# Designing an antibody against an actinomycete PIN domain

This site on a PIN domain-containing protein from Actinomycetes poses a mixed chemical problem. Its helices and short loops place greasy side chains among charges of both signs, so a binder must cover the former without stranding the latter. All structures and binding outcomes here are computed predictions, not measurements.

Target sequence: MILIADTSGLIAALNPAEDMHAAAREVLKRETAVVSPLVLPEFDHLMGQRIGFDASTTAVKFVLDQFSAGRHRLASITVDDLLRAHEVRMKYADLCLDIADTVGVVLADRYKTDRVFTLDQRDFRAIKPLTSGFDAFKILPYDEV

Starting antibody Fv: VH: QVQLQESGPGLVAPSQSLSITCTVSGFSLTDDYVNWVRQPPGKGLEWLGMIFTEDLKSYNSALKSRLSISKDNSKSQVFLKMNSLHTDDTARYYCARRDMFQLDYWGQGTTVTVSS VL: DIVLTQSPASLSASVGETVTITCRASGNYIAYSAWYQQKQGKSPQLLVYYRRNLADGVPSRFSGSGSGTQYSLKINSLQPDDFGSYYCQHFSSNSATFGGGTKLEIK

The two are predicted to dock like this:
Amino acid sequence: MILIADTSGLIAALNPAEDMHAAAREVLKRETAVVSPLVLPEFDHLMGQRIGFDASTTAVKFVLDQFSAGRHRLASITVDDLLRAHEVRMKYADLCLDIADTVGVVLADRYKTDRVFTLDQRDFRAIKPLTSGFDAFKILPYDEV
Amino acid sequence: QVQLQESGPGLVAPSQSLSITCTVSGFSLTDDYVNWVRQPPGKGLEWLGMIFTEDLKSYNSALKSRLSISKDNSKSQVFLKMNSLHTDDTARYYCARRDMFQLDYWGQGTTVTVSS
Amino acid sequence: DIVLTQSPASLSASVGETVTITCRASGNYIAYSAWYQQKQGKSPQLLVYYRRNLADGVPSRFSGSGSGTQYSLKINSLQPDDFGSYYCQHFSSNSATFGGGTKLEIK
């Protein structure tokens, strides 16, 4: 199934030192992840800080290979997507969401999925999906498939 | 269950070419990289190269002028070709599945002897 | 390219002993490493990936450790089935490299 991946989910899947590594790895094996281009710089930076430059470049190349092969997808983001994301930021202003989080919400609507791949449950538990018919996000790897 | 099996020529003359086929089952070649590794008699393991797609390949830098890796996803086969053989290319040749950053399943290997 | 220097090249030990094999990389950090066991006449088998993660079915008397450019494989309480050759490996973005191997023999 298609899911929207954020930085913490990708880090868990590609850094075997993460507590949730095994579960996150299985999510990437089963699902098709859509990754925002806003996520990639943060992923690269945090991987480099946690496990070093050689590891971050190796992990980023692995992700890029997946995009090139069609196993996972790099999303395109337009100005209209960003304007929609701004509306979500203001609707949930008390959560202090950044633009990467709210672009993830817009992408979930574009791909008609309630599934998000993240270790950060607080924000995504509080946000209602934009797609009519979805009442809440399913948060992987925590929620059952 | 994941399986890989190599099939090669056995005996090849120097200066000729080597072709080995790796037939896989239990996974799709669209999902995982396949790596080639060789082991000369009594010696260690030497990585030769890998393939994920026809546009995503890499080779051992010392050997890359003589190596070619390709695949046929519909036949579940990966191919290794090595040109201009020397007697020191005598080795057991393995294919192995790469799961992220480790080789989790290996074929039994096929022995190639380069001799006149 | 990264060179992996594995030591010792050979090691004799008795059943019940504890042994350690080391692997040192040229260059900076090595994050994506693995250890393989090869019994005589058989294909290599994955033991440890990413420093300390045991592959499925590997007994807990095997352990991996390390940071920076040095990695170790420790085998506690050697069993007869543990004798054979051991190889470390590193993956980078475009290549892989094996260490030279360690032959573990019964004393």
């Amino acid at each position: 199934m298609i899911l929207i991946a954020d930085t913490s989910g990708l880090i868990a899947a590609l850094n075997p030192a993460e507590d949730m590594h095994a579960a996150a790895r299985e999510v990437l094996k089963r699902e098709t992840a859509v990754v925002s281009p806003l996520v990639l710089p943060e992923f690269d930076h945090l991987m480099g800080q946690r496990i070093g430059f050689d590891a971050s470049t190796t992990a980023v190349k692995f992700v890029l290979d997946q995009f090139s092969a069609g196993r996972h997808r790099l999303a395109s983001i337009t100005v209209d997507d960003l304007l929609r994301a701004h509306e979500v930021r203001m609707k949930y202003a008390d959560l202090c969401l950044d633009i990467a989080d709210t672009v993830g919400v817009v992408l979930a609507d574009r791909y008609k999925t309630d599934r998000v791949f993240t270790l950060d449950q607080r924000d995504f538990r509080a946000i209602k999906p934009l797609t009519s018919g979805f009442d809440a996000f399913k948060i992987l790897p925590y929620d059952e498939v | 269950q994941v399986q890989l099996q190599e099939s090669g020529p056995g005996l090849v003359a120097p200066s000729q070419s080597l072709s080995i086929t790796c037939t896989v089952s239990g996974f799709s070649l669209t999902d995982d990289y396949v790596n080639w590794v060789r082991q000369p008699p009594g010696k260690g393991l030497e990585w030769l190269g890998m393939i994920f797609t026809e546009d995503l390949k890499s080779y051992n830098s010392a050997l890359k002028s003589r190596l070619s890796i390709s695949k046929d996803n519909s036949k579940s086969q990966v191919f290794l070709k090595m040109n201009s053989l020397h007697t020191d290319d005598t080795a057991r040749y393995y294919c192995a599945r790469r799961d992220m950053f480790q080789l989790d399943y290996w074929g039994q290997g096929t022995t190639v002897t380069v001799s006149s | 390219d990264i060179v992996l220097t594995q030591s010792p090249a050979s090691l004799s030990a008795s059943v019940g002993e504890t042994v350690t094999i080391t692997c040192r990389a040229s260059g900076n950090y090595i994050a994506y490493s693995a250890w393989y066991q090869q019994k005589q006449g058989k294909s290599p088998q994955l033991l440890v990936y990413y420093r300390r993660n045991l592959a499925d079915g590997v007994p807990s008397r095997f352990s991996g450790s390390g940071s920076g450019t040095q990695y170790s494989l420790k085998i506690n309480s050697l069993q007869p089935d543990d004798f054979g050759s051991y190889y470390c490996q590193h993956f980078s973005s475009n290549s892989a490299t094996f260490g030279g191997g360690t032959k573990l023999e019964i004393k």

Numbering is sequential along each chain. Binder residues are labelled HC (heavy chain) or LC (light chain), and unlabelled residues belong to the target.

## The central surface and its borders

Step 1 combines HC T30D, HC M100E and LC F91N. HC Met100 rests against Leu14, Arg25 and Phe62, while HC Thr30 grazes Arg71 and LC Phe91 grazes Asp54 and Thr58. With these swaps adopted, the binder is predicted to bind more loosely. HC Glu100 loses Leu14 and forms no salt bridge with Arg25, suggesting that a carboxylate suits this greasy spot poorly.

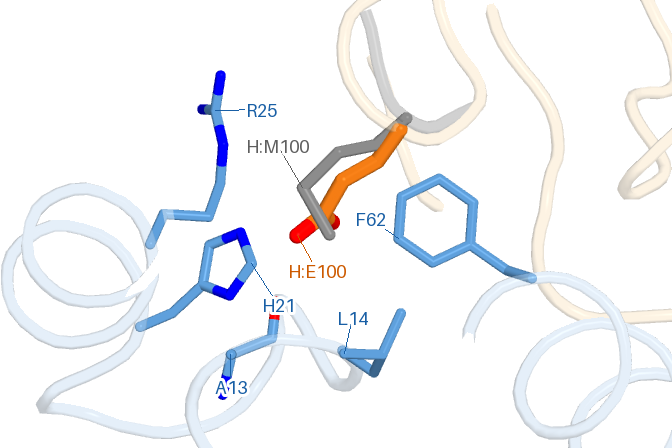
HC M100E near Leu14, Arg25 and Phe62, with the old side chain gray, the new one orange and target residues blue. Throughout, dashed lines are the polar contacts of just the one model drawn; the text follows the consensus of the predictions, so the two can differ.

Step 2 tries HC Y33F, LC Y49H and LC Y50L. HC Tyr33 touches Phe62 and hydrogen-bonds to Asp65. LC Tyr50 bonds to Asn15 and covers Pro16 and Ala17, and LC Tyr49 brushes Arg25. The swaps render the binder far less potent in the prediction. HC Phe33 only skims Asp65, and LC Leu50 meets His21 instead of its old partners. The missing hydroxyls may contribute.

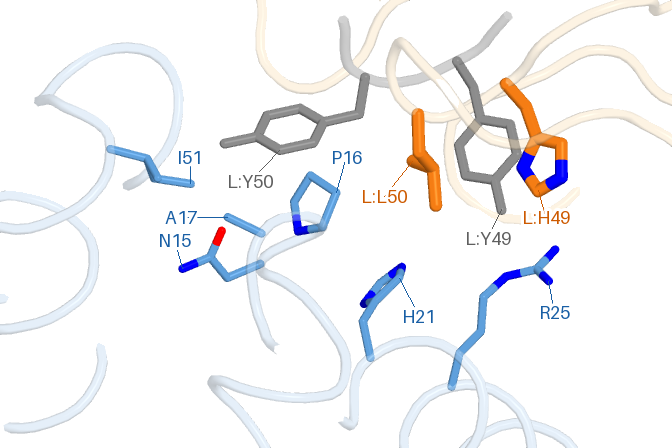
LC Y50L and LC Y49H near Asn15, Pro16, His21 and Arg25.

Step 3 brings HC D32Y, HC T53S and LC S93V. HC Asp32 has no lasting contact, HC Thr53 touches Ala69, and LC Ser93 lies against Lys61 with its backbone bonded to Thr58. Per the model, the set probably impairs recognition. HC Ser53 leaves Ala69, and LC Val93 touches Thr57, Thr58 and Lys61 without the hydrogen bond, apparently a poor trade.

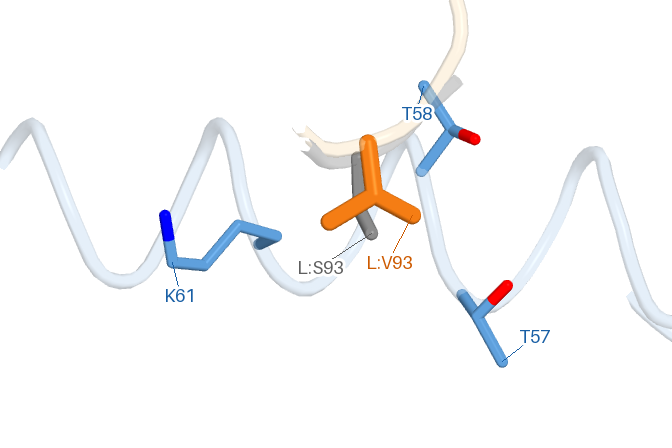
LC S93V beside Thr57, Thr58 and Lys61.

Step 4 pairs HC D31E with HC F101E. HC Asp31 forms a salt bridge with Arg71, and HC Phe101 nestles against Leu14, Thr58 and Phe62. Put simply, the binder is expected to stick much less tightly. HC Glu31 touches Arg71 without the bridge, and HC Glu101 abandons the ring's partners for Pro16. Replacing a hydrophobic anchor with a charge is a likely cost.

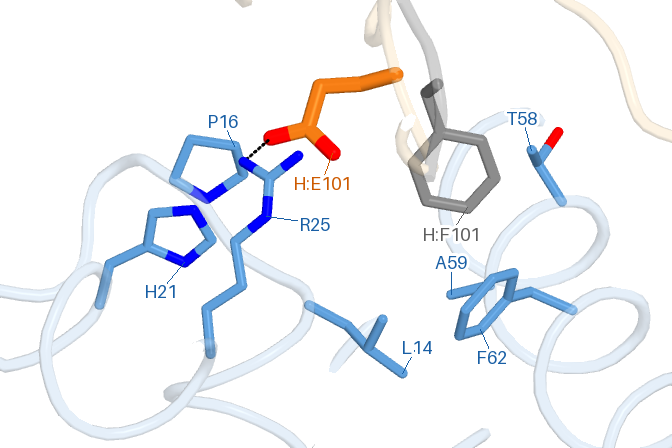
HC F101E among Leu14, Pro16, Thr58 and Phe62.

## The helix bearing Lys61 and Asp65

Step 5 tests HC L56Y and LC N94D, where HC Leu56 leans on Asp65 and LC Asn94 brushes Lys61. Once they are made, modelled binding is far looser. HC Tyr56 still meets Asp65, LC Asp94 finds no stable partner, and heavy-chain contacts with Gln66, Ala69 and Arg71 drop away. The larger ring may displace neighbouring loops, or the new acid may repel Asp65.

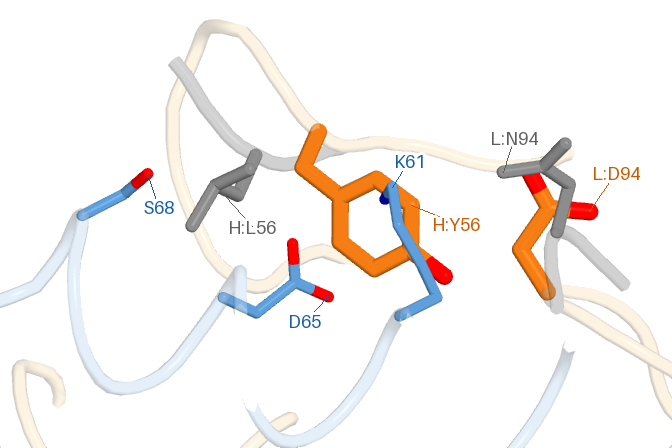
HC L56Y and LC N94D near Lys61, Asp65 and Ser68.

Step 6 introduces HC D31N, LC S93L and LC N94T, at residues that respectively bridge to Arg71, bond to Thr58 and graze Lys61. These lower the predicted potency. Neutral HC Asn31 cannot form the salt bridge, LC Leu93 keeps only Lys61, and LC Thr94 disengages. New contacts elsewhere seemingly fail to repay the polar losses.

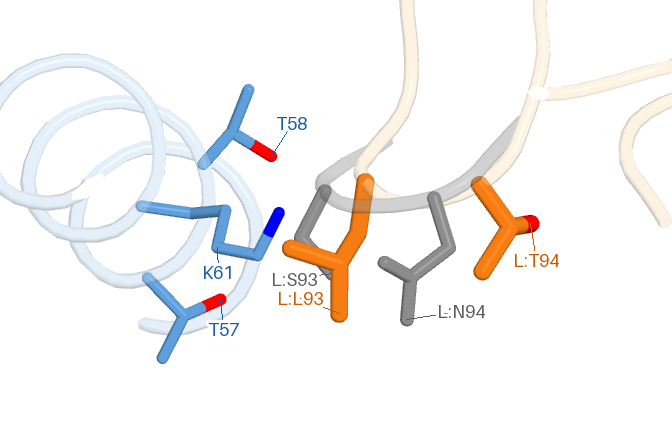
LC S93L and LC N94T beside Thr57, Thr58 and Lys61.

## The Leu14 backbone and the heavy-chain flank

Step 7 combines HC D31Y, HC R98I and LC Y32L. HC Asp31 pairs with Arg71, and HC Arg98 skims Phe62. LC Tyr32 bonds to the Leu14 backbone while covering Ala55, Thr58 and Ala59. The model suggests severely impaired recognition. It cannot place the binder reliably, so new contacts are unknown, though leucine could not supply the tyrosine's hydroxyl bond.

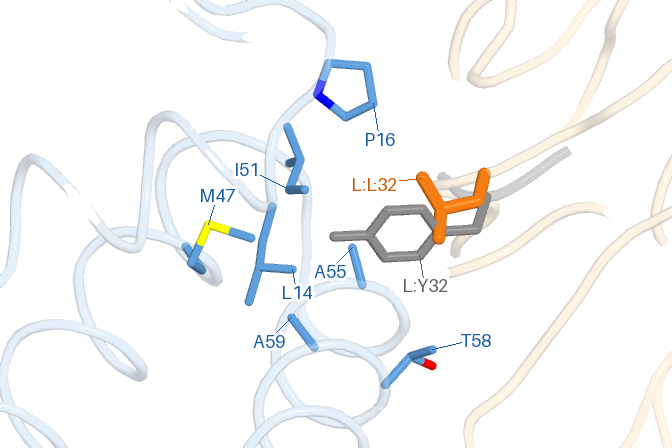
LC Y32L, laid onto the earlier design's pose, near Leu14, Ala55, Thr58 and Ala59.

Step 8 applies HC F52K and HC D99E. HC Phe52 spans Asp65, Gln66 and Ala69, and HC Asp99 bridges to Arg25 and Lys29. The pair makes the binder stick less tightly in the model. HC Glu99 preserves the bridges, while HC Lys52 bonds to Gln66 but leaves Asp65, despite its opposite charge. Losing the flat ring is the likelier cause.

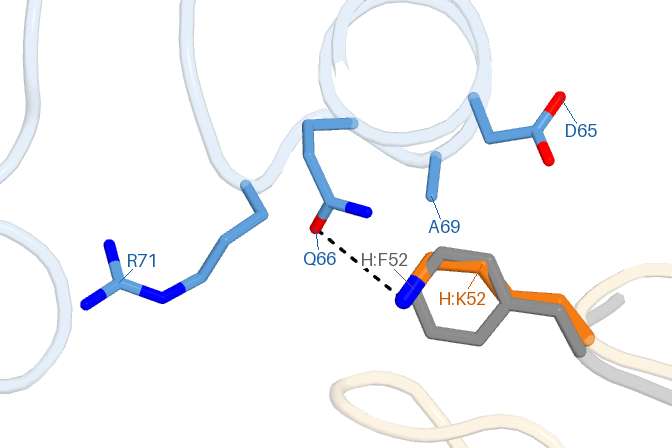
HC F52K facing Asp65, Gln66 and Ala69.

Step 9 joins HC D31Y to LC Y32D and LC N94R, altering the residues that meet Arg71, the Leu14 backbone and, faintly, Lys61. With this variant, predicted binding is far looser, and again no trustworthy placement emerges. Aspartate seems ill suited to the nonpolar surroundings of LC Tyr32, but steps 7 and 9 share HC D31Y, so the blame cannot be separated.

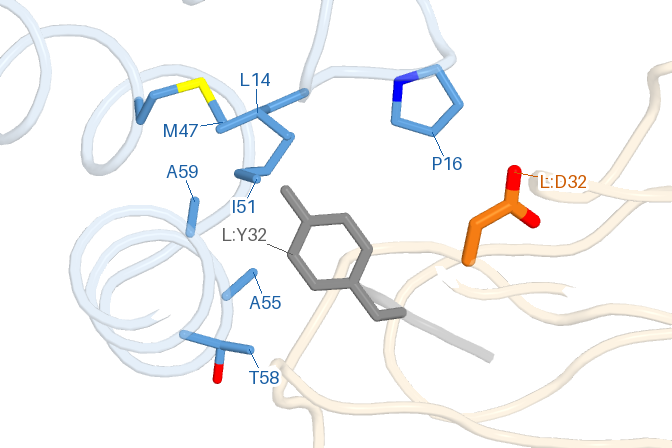
LC Y32D near Leu14, Ala55, Thr58 and Ala59.

## Around Arg25

Step 10 tries HC Q102E and LC F91T. HC Gln102 only brushes Arg25, as LC Phe91 does Asp54 and Thr58. The swaps leave computed potency about the same, and the starting sequence remains the best design so far. HC Glu102 gains a salt bridge with Arg25, but light-chain contacts with Ala17 and Ala59 and the LC His90 bond to Asp54 disappear, perhaps cancelling the gain.

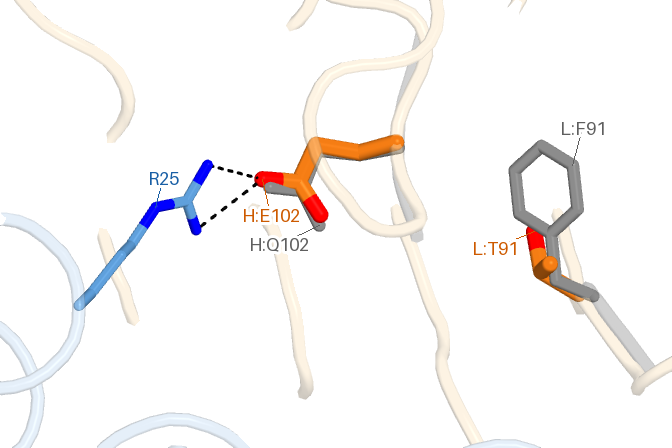
LC F91T and HC Q102E, with Arg25 drawn.

Step 11 combines HC M100F, LC Y49R and LC S93N. HC Met100 contacts Leu14, Arg25 and Phe62, LC Tyr49 grazes Arg25, and LC Ser93 meets Thr58 and Lys61. Per the model, the set probably enhances recognition, and it becomes the best design so far. HC Phe100 keeps methionine's partners and adds Leu28 and Lys29, plausibly filling the hollow better. LC Asn93 retains the backbone bond to Thr58, while LC Arg49 puts a positive charge uncomfortably near Arg25.

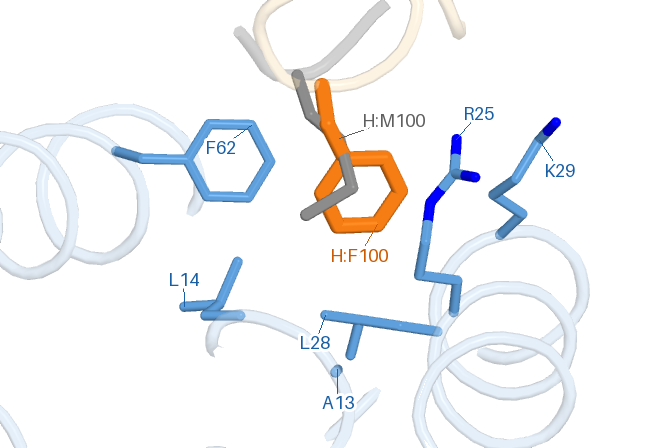
HC M100F among Leu14, Arg25, Leu28, Lys29 and Phe62.

Step 12 makes the reversion LC R49Y, at the arginine beside Arg25, along with LC F91H, whose phenylalanine now rests on Thr58. Put simply, the binder is predicted to stick more tightly, and this becomes the best design so far. LC Tyr49 lightly touches Pro16, His21 and Arg25, and LC His91 skims Thr58. HC Tyr33 regains the Asp65 bond it lost in step 11. Relief of charge repulsion is a plausible reason, though the histidine may contribute.

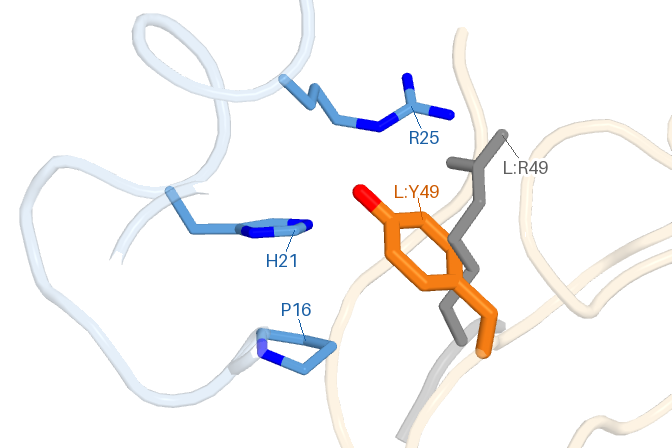
LC R49Y near Pro16, His21 and Arg25.

Step 13 adds hydroxyls through HC F52Y and HC F100Y, to the rings lying against Asp65 and Ala69 and against Leu14 and Phe62, respectively. With both adopted, the binder is expected to bind about as before, and neither is kept. HC Tyr52 bonds to Gln66 and HC Tyr100 to the Arg25 backbone. Losing the Leu28 contact, the Arg71 bridge and the HC Tyr33 bond to Asp65 may offset this.

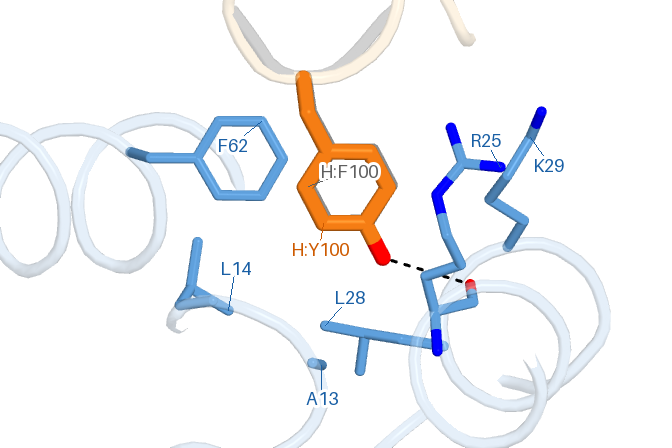
HC F100Y among Leu14, Arg25, Leu28, Lys29 and Phe62.

## The Pro16 loop and the long helix

Step 14 tests HC F52L and LC Y50V. HC Phe52 covers Asp65, Gln66 and Ala69, and LC Tyr50 now rests on Pro16. The swaps render the binder less potent in the model. HC Leu52 misses Gln66, and although LC Val50 still touches Pro16, LC Asn53 loses its bond to that residue's backbone. Smaller aliphatic groups seem to support these surfaces less well than rings.

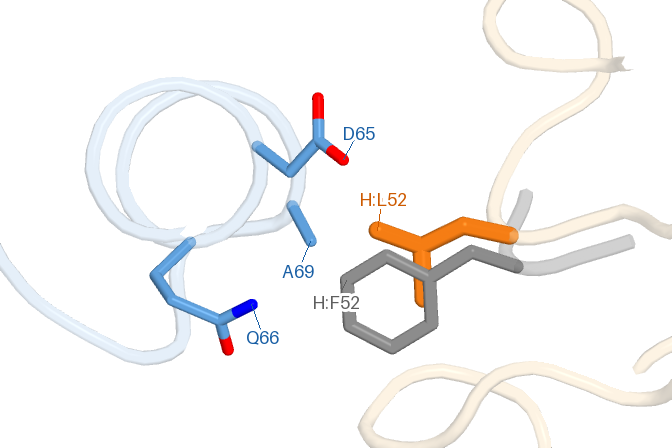
HC F52L facing Asp65, Gln66 and Ala69.

Step 15 pairs LC Y49W with LC Y50T, replacing the tyrosines that respectively graze Arg25 and lie against Pro16. The model indicates weaker recognition. LC Trp49 reaches Ala22 and Arg25, and LC Thr50 touches Pro16 and His21. The LC Asn53 bond vanishes again, suggesting that LC Tyr50 helps position this loop.

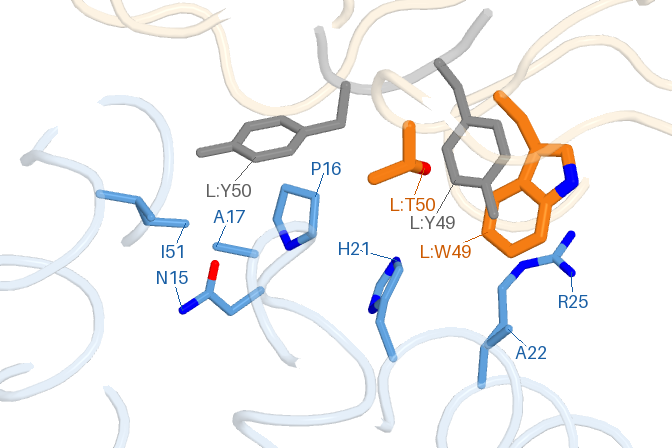
LC Y50T and LC Y49W near Pro16, His21, Ala22 and Arg25.

Step 16 applies HC L56I and LC N93P. HC Leu56 leans on Asp65, and LC Asn93 now hydrogen-bonds to Thr57 and Thr58. Together they make the binder stick far less tightly in the prediction. HC Ile56 keeps its contact, but LC Pro93 touches the threonines and Lys61 without bonding, and LC Asn94 loses a bond to Asp65. Proline has no hydrogen-bond donor and may distort the loop.

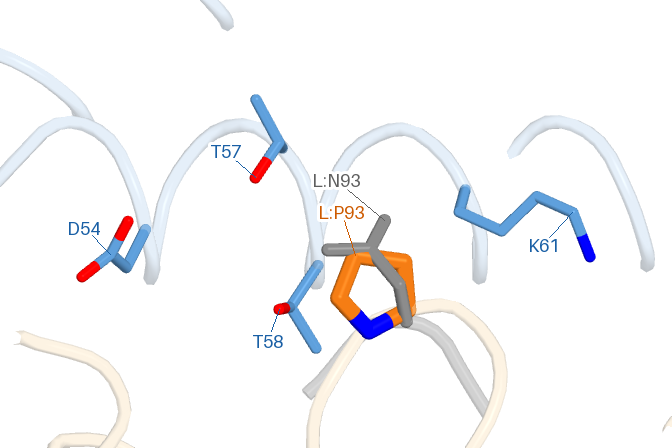
LC N93P beside Asp54, Thr57, Thr58 and Lys61.

## What the target wants

The best design overall comes from step 12 and carries HC M100F, LC F91H and LC S93N. Its interface is modelled with confidence, and it is predicted to bind more tightly than the start.

Final sequence: VH: QVQLQESGPGLVAPSQSLSITCTVSGFSLTDDYVNWVRQPPGKGLEWLGMIFTEDLKSYNSALKSRLSISKDNSKSQVFLKMNSLHTDDTARYYCARRDFFQLDYWGQGTTVTVSS VL: DIVLTQSPASLSASVGETVTITCRASGNYIAYSAWYQQKQGKSPQLLVYYRRNLADGVPSRFSGSGSGTQYSLKINSLQPDDFGSYYCQHHSNNSATFGGGTKLEIK

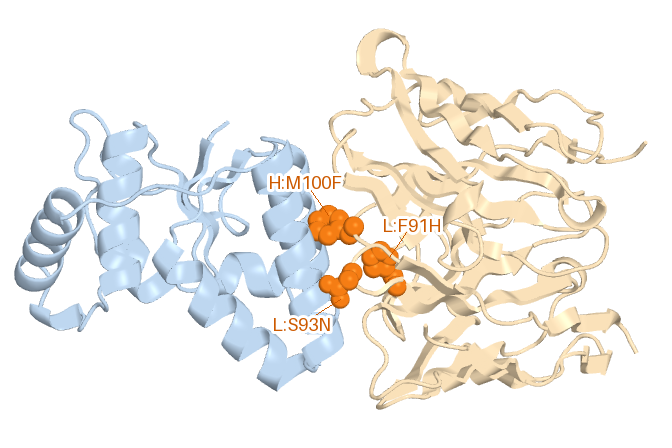
The whole final complex, with the target pale blue, the binder pale orange and side chains that differ from the start as orange spheres.

Because swaps came in groups, preferences at single positions are inferences. The predictions favor an aromatic centre, with HC Phe100 and HC Phe101 over Leu14 and Phe62. Around it, they favor a ring at HC 52 and tyrosines at HC 33 facing Asp65, LC 32 facing the Leu14 backbone and LC 50 facing Pro16. Tyrosine also appears tolerable at HC 52 and HC 100 together.

At the polar edges, they favor an acid at HC 99 for Arg25 and Lys29, aspartate at HC 31 for Arg71, and asparagines at LC 93 and LC 94 for Thr57, Thr58 and Asp65. They argue against acids in the hydrophobic centre, a positive charge at LC 49 beside Arg25, smaller replacements for the contacting rings, and greasy residues or proline at LC 93.